Designing a minibinder for a META domain-containing protein

How do you cover a greasy patch when its neighbours are charged? That is the problem posed by our target, a META domain-containing protein from an unclassified Lutibacter. The site combines an exposed strand edge with hydrophobic, acidic and basic side chains. Every structure and outcome here comes from computation, not measurement.

Here is the target: MKNIFYLTFVIILLSFNSKAQSIDKDTLFFKFDRNYILGAKDGSDDFLLADSNSDGTFYFERKETTYNLKSKKVKCLKKFIHNSEFYRKKNHRKLNDFRLYEYFEKYVVFLVNKNEYIHVESRFEIE

And here is our starting binder, 71 residues long: MRERYRFDPNNPEDLEFMRQYMDALDFVEDHDLEDDEELMRMLRRDYRRFKRNMRRRARRGGGFRVRRRRR

Backbone model:
Amino acid sequence: MKNIFYLTFVIILLSFNSKAQSIDKDTLFFKFDRNYILGAKDGSDDFLLADSNSDGTFYFERKETTYNLKSKKVKCLKKFIHNSEFYRKKNHRKLNDFRLYEYFEKYVVFLVNKNEYIHVESRFEIE
Amino acid sequence: MRERYRFDPNNPEDLEFMRQYMDALDFVEDHDLEDDEELMRMLRRDYRRFKRNMRRRARRGGGFRVRRRRR
């Protein structure tokens, strides 16, 4: 009898936690470094990277701004990208914009300027 | 104005093609094959065909809509 009650209780708890099984993305915070993260010249809400590749373009699309989020470790985007496998150094290698997209689209990304947390969505476009 | 095509993160076929294409370019670099003109011509042809197919789907209401040039 006790085992049946415990089993029923566990099943009910698992049922209540079914929404927690949704795909939740981890969050990354990067300093909004205006020397590396450039505004688009066409007046759009897009942010481009200074060393972006021309064969396909990774960019951040600005969404909403949030304030006073609980502090997370804020990273330097340029250093993060250049210390990882997105930048191949052999021969005329440049930043691989598709590999950036492949990585960042799995995360919620904020660009941080003081107490402003700019939510951005990672995008990739080709001509 | 040149048309641009935004990748749809919910379209796994386009993402898979692009992954395979980038893997092929990495293979070329890793094996110093950039001077193999036949190989490079084949890779560029495959990429152009992919882009044409994606543009055709966008015009028929499939895939992402085109956007105006940004640069």

The binder's first strand and following loop pair with the backbone of target F124 and I126, beside the acids E125 and E127. Its first helix crosses target F98 and Y101 and reaches toward R88 and R99. We compare each variant with the best design so far, the reference. Mutations are always in the binder.

1. We begin with Y5M+L15M. In the first strand, Y5 pairs with the backbone of target I126; in the first helix, L15 rests on target Y101. The prediction is an improvement in affinity, so this becomes the reference. M5 keeps the pairing and adds packing against I126, while M15 reaches both F98 and Y101. Flexible methionines may fit these surfaces better, though we cannot divide the credit here.

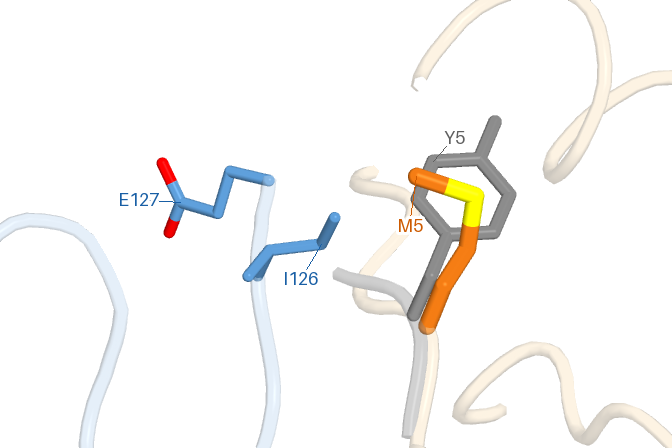
Y5M beside target I126 and E127, with the old side chain gray, the new one orange and target residues blue. Only one of the repeated predictions is pictured each time, with dashes for its possible hydrogen bonds; the description keeps to bonds found in a majority of the models.

2. Next comes E3Y+F7R+Y21F. Loop residue F7 lies against target Y101, F124 and I126; E3 only grazes the target, and Y21 makes no lasting contact. Predicted binding comes out far weaker than for the reference. The binder shifts, R7 meets target Y59, and M5 loses its backbone pairing. Putting a charge on a hydrophobic patch is the likeliest cause, although it is not isolated.

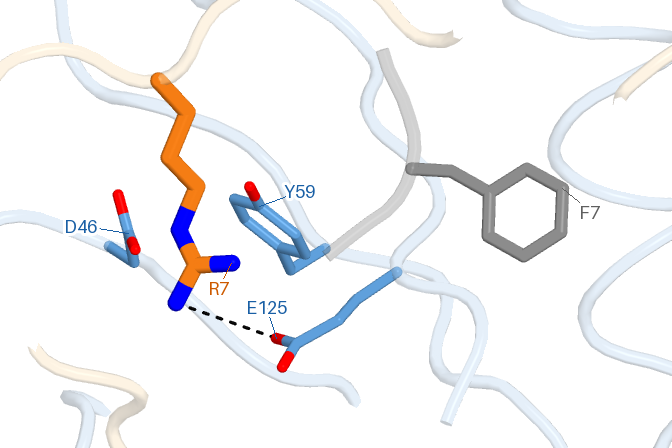
F7R near target D46, Y59 and E125, with the old binder overlaid on the new pose.

3. Now consider R4F. This strand arginine lies along target E125 and E127, forming a salt bridge with the latter. Computed affinity rises, and we carry F4 forward. The ring packs against both glutamates, while binder R65 gains bonds to target D46 and Y59. Glutamate has methylene groups beneath its charge, and covering them may be worth more than an exposed salt bridge.

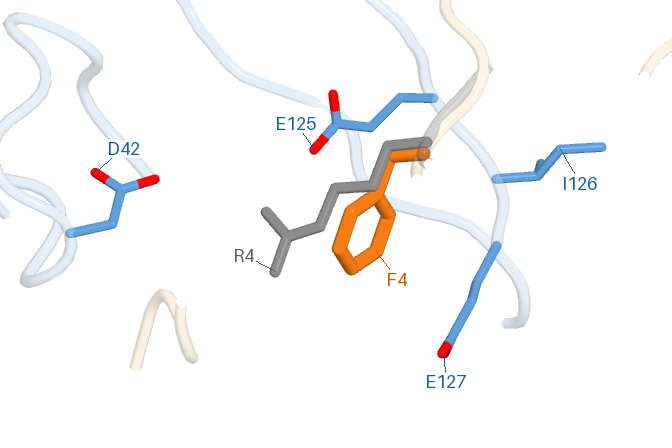
R4F beside target D42, E125, I126 and E127.

4. In R6E+D26Q, we replace a strand arginine that pairs with target E61 near R123, and a helix aspartate that pairs with target R99. The binder is predicted to hold on about as tightly as the reference, which stays. In a shifted pose, E6 pairs with R123 but sits near E61, and Q26 contacts target R88 and N96. Position 6 plausibly just swaps which neighbour attracts and which repels.

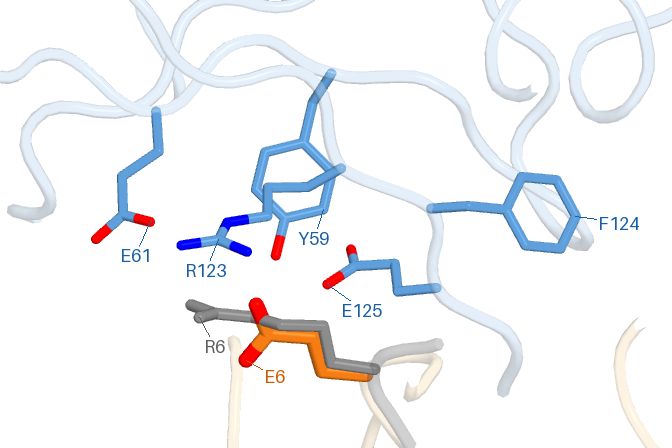
R6E among target Y59, E61 and R123.

5. M22F changes a first-helix methionine that leans on target F98. Afterwards, the modelled affinity is lower, so M22 stays. The ring touches target N96 as well as F98, while the binder's tail loses contacts with target D42 and L48. A rigid ring may fit less comfortably here, but the local contacts do not explain the loss.

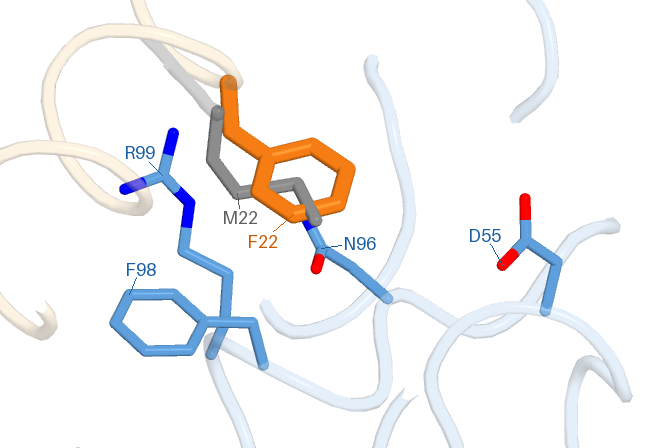
M22F beside target D55, N96, F98 and R99.

6. With F4E, we return to the strand ring lying on target E125 and E127. The prediction is a steep decline from the reference. E4 still touches E125, but brings its negative charge close to both acids. Repulsion, together with the loss of the broad ring, probably accounts for the result.

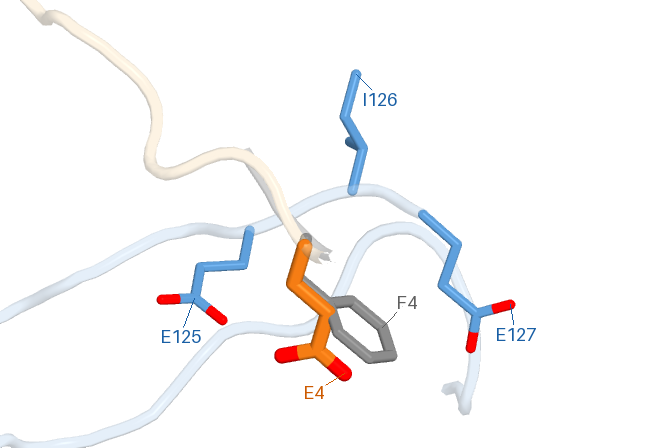
F4E beside target E125, I126 and E127.

7. Take P9G+D30P+R71L. Loop residue P9 rests on target Y101 and E105, helical D30 has no stable partner, and tail residue R71 touches target L48 and hydrogen-bonds to S52 and T57. Computed binding comes out much weaker. The pose moves, and L71 keeps only the L48 contact. A looser loop, a proline-strained helix and the missing hydrogen bonds could each contribute.

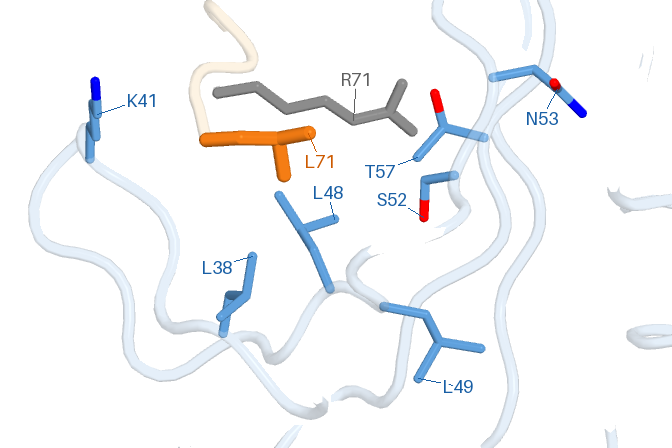
R71L near target L48, S52 and T57.

8. F7Y adds a hydroxyl to the loop ring that contacts target Y101, F124 and I126. For this variant, predicted affinity falls sharply. Y7 keeps the backbone pairing with F124 and reaches target F98, but loses the I126 contact and the hydrogen bond from its backbone to Y101. The likely reading is that this hydrophobic niche accommodates a polar tip poorly.

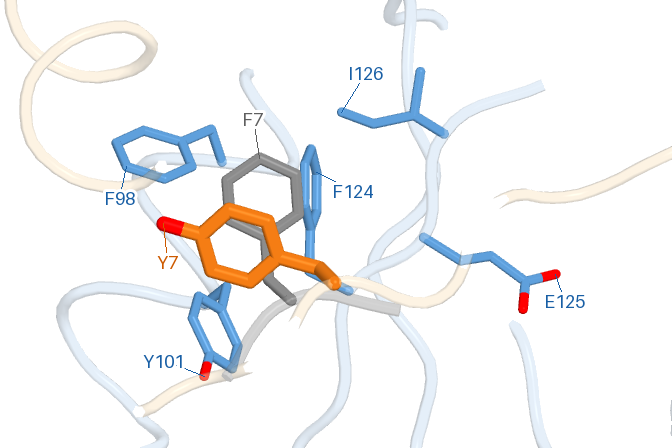
F7Y among target F98, Y101, F124 and I126.

9. P9Y replaces the loop proline sitting against target Y101 and E105. The binder is expected to hold on about as tightly as before, and the reference stands. Y9 touches the same residues and adds a hydrogen bond from its backbone to Y101. There seems to be room for a larger side chain here, with little reward for it.

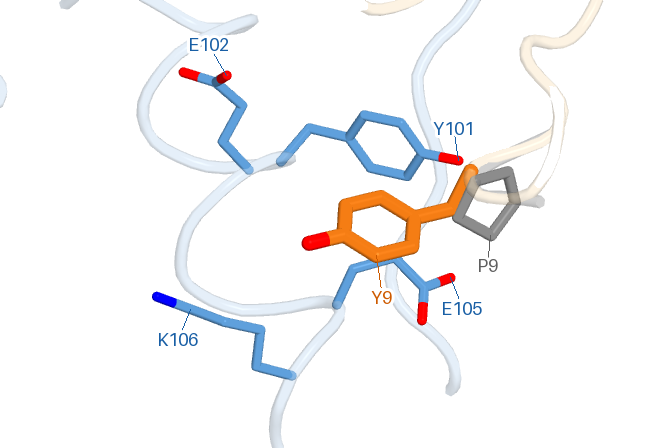
P9Y beside target Y101 and E105.

10. Now we try F4I+K51I. F4 covers target E125 and E127, while K51, in the second helix, touches target I126 and hydrogen-bonds to the E127 backbone. Modelled affinity is far lower. The isoleucines retain packing on E125 and I126 respectively, but neither holds E127. Shorter, branched side chains may lack the reach, though either mutation could dominate.

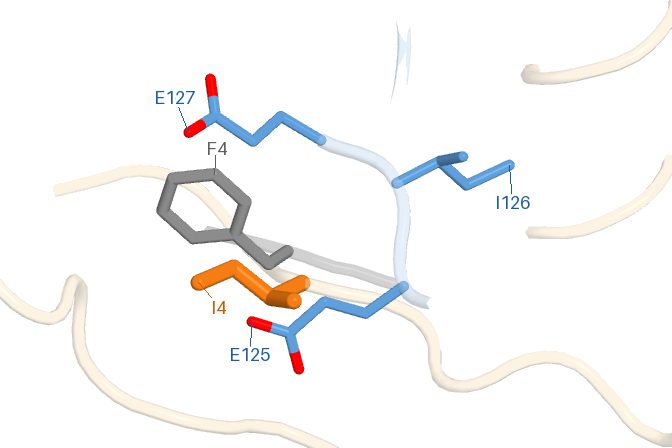
F4I beside target E125, I126 and E127.

11. D8N removes the charge from a loop residue that only brushes target Y101. The prediction shows no real departure from the reference, which we keep. N8 is just as marginal a contact, which suggests that this charge matters little to the interface.

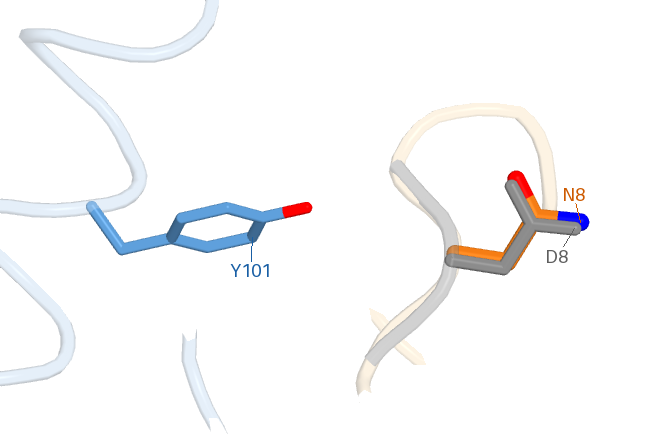
D8N near target Y101.

12. Next is F4Y+D26Q+R65M. F4 lies on target E125 and E127, D26 pairs with target R99, and second-strand R65 bonds to target D46 and Y59. Predicted binding comes out stronger, and all three mutations enter the reference. Y4 keeps the ring's packing, Q26 rests on target R88, and M65 has no lasting partner. The pose shifts, bringing binder R2 onto target E127 and binder M18 onto target I126. That repacking may outweigh the lost salt bridges, but no single mutation can claim it.

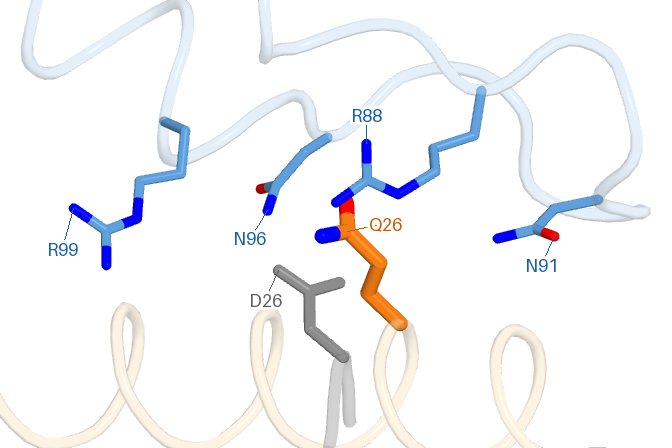
D26Q among target R88, N91, N96 and R99.

13. D23M+K51L+R55Q involves both helices. D23 forms a salt bridge with target R99, K51 contacts target I126 and the E127 backbone, and R55 skims E127. Relative to the reference, computed affinity falls a long way. M23 hardly reaches R99, L51 keeps only the I126 packing, and Q55 makes no steady contact. Losing the salt bridge, the lysine's hydrogen bond, or both is a plausible cause.

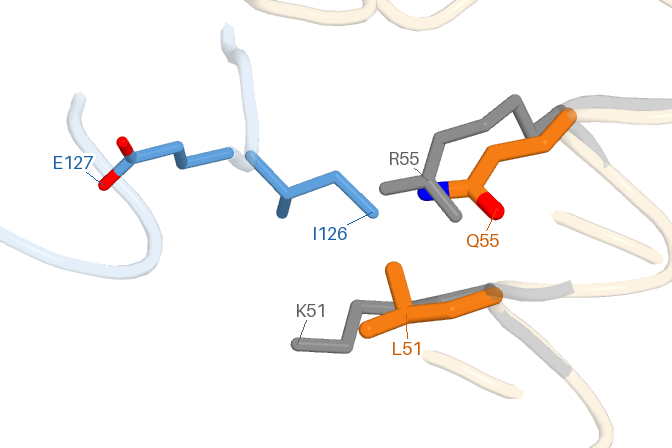
K51L+R55Q near target I126 and E127, with the old binder overlaid on the new pose.

14. Consider F7L+R19T+Q26K. F7 sits on target F124 and I126; along the first helix, R19 lies across target F98 and R99 and pairs with E102, while Q26 touches target R88. The binder is predicted to hold on more loosely. L7 preserves the backbone bonds but misses I126, T19 offers only a hydrogen bond to E102, and K26 disengages. Reduced packing, or a lysine facing basic neighbours, may be responsible.

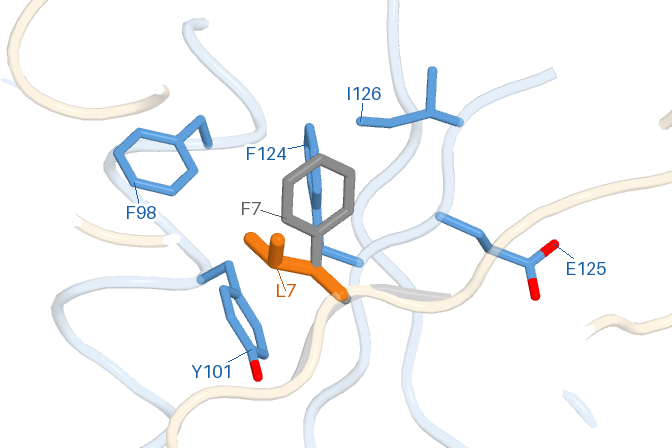
F7L among target F98, Y101, F124 and I126.

15. R2K+R6H+R55Y replaces three arginines. R2 pairs with target E127, R6 pairs with target E61 beside R123, and R55 grazes E127. Expected affinity is lower. K2 preserves its salt bridge, Y55 stays peripheral, and H6 trades its partners for a hydrogen bond to target Y59. Binder F7 also loses its bond to target Y101, so the contacts single out no one cause.

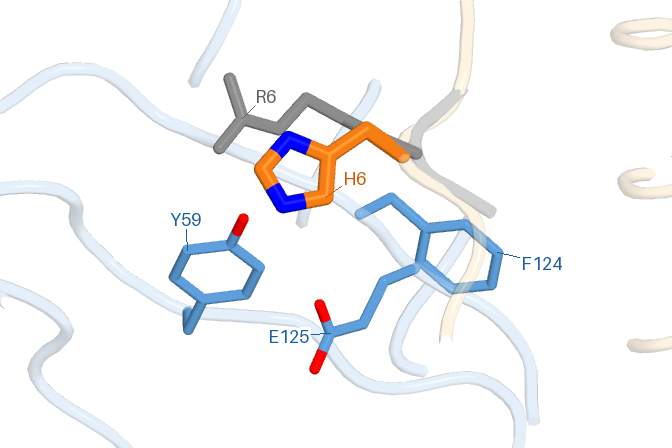
R6H near target Y59, F124 and E125, with the old binder overlaid on the new pose.

16. D23P changes the first-helix aspartate paired with target R99. The prediction is a large decline from the reference. The binder can no longer be placed reliably, so we have no new contacts to read. Proline removes the charge and cannot donate a helical backbone hydrogen bond, so it may damage both interface and fold.

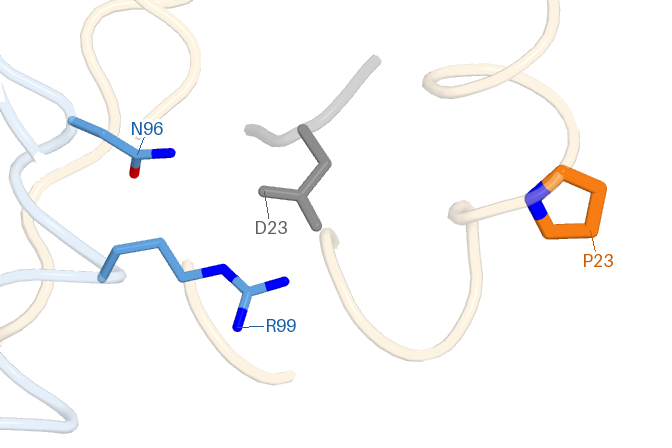
D23P near target N96 and R99, with the variant overlaid on the earlier pose.

17. In R6K+F7R+E29S, we alter R6, which pairs with target E61; F7, which covers target F124 and I126; and helical E29, which contacts the target loop from N91 to R93. Modelled binding comes out far weaker. The binder moves, and although S29 still touches that loop, neither K6 nor R7 finds a stable partner. As in variant 2, suspicion falls on arginine at position 7, again without proof.

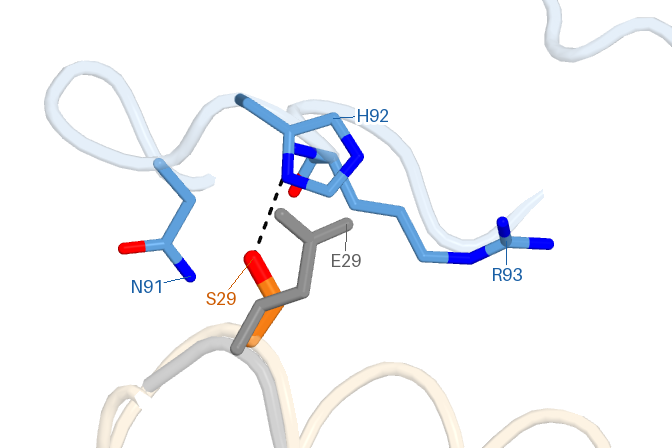
E29S near target N91, H92 and R93, with the old binder overlaid on the new pose.

18. Now take Y4F+M18Q+M54R. Y4 lies on target E125 and E127. Both helical methionines touch target I126, and M18 also meets F98 and F124. Predicted affinity drops steeply, and no trustworthy pose emerges. Since earlier references accommodate F4, the likelier cause is placing polar and charged groups in the hydrophobic cluster.

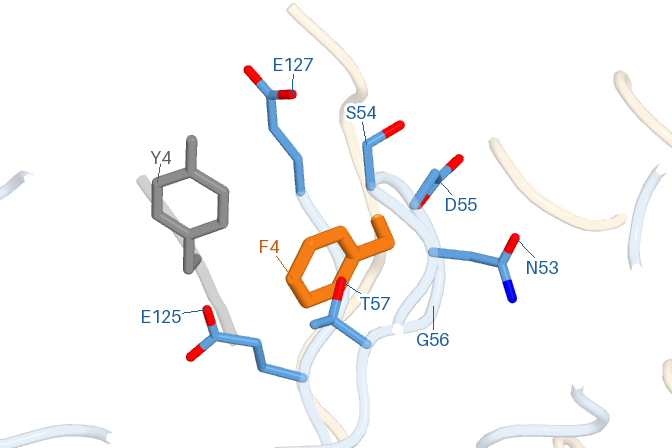
Y4F near target T57, E125 and E127, with the variant overlaid on the earlier pose.

19. M15L restores the original leucine where methionine spans target F98 and Y101. The binder is computed to hold on more loosely than the reference. L15 touches only F98, and binder F7 loses its hydrogen bond to Y101. This isolates one mutation from variant 1 and suggests that methionine helps by reaching both rings.

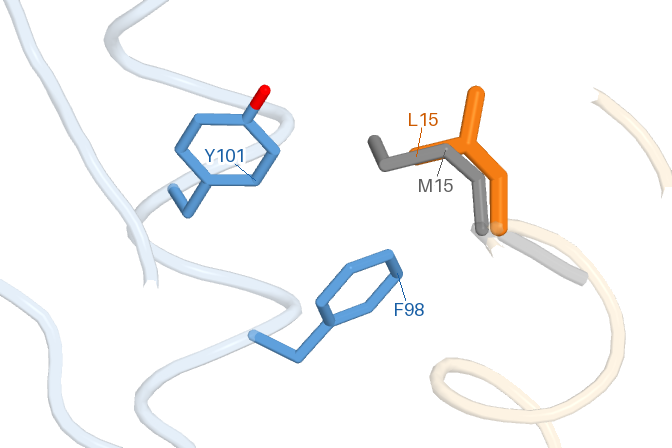
M15L near target F98 and Y101, with the old binder overlaid on the new pose.

The best design overall is therefore variant 12. It differs from the start by R4Y+Y5M+L15M+D26Q+R65M, its predicted binding is far stronger, and its interface is modelled with confidence.

Here is its sequence: MREYMRFDPNNPEDMEFMRQYMDALQFVEDHDLEDDEELMRMLRRDYRRFKRNMRRRARRGGGFMVRRRRR

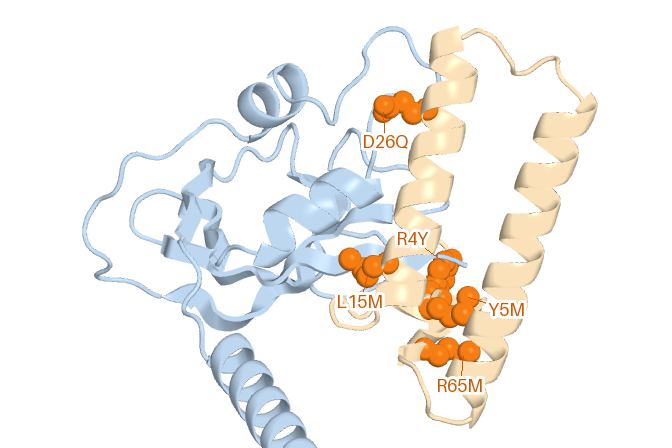
The final complex, with the target pale blue, the binder pale orange and side chains that differ from the start as orange spheres.

So what does this target want? The predictions favor backbone pairing with target F124 and I126, surrounded by hydrophobic packing on those residues and on F98 and Y101. On the binder, that means phenylalanine at 7 and methionines at 15 and 22, each supported by a single mutation. Methionines at 5, 18 and 54 complete the cluster, though their evidence comes from combined changes. At position 4, the predictions favor an aromatic ring across target E125 and E127, even over a complementary charge.

Around that centre, the favored design keeps binder R19 against target E102, binder D23 against target R99, and binder K51 within reach of the target E127 backbone, although their separate contributions remain uncertain. Binder positions 8 and 9 tolerate asparagine and tyrosine respectively. The predictions advise against an acid at 4, a hydroxyl or charge at 7, phenylalanine at 22, polar replacements at 18 and 54 together, and proline in the first helix.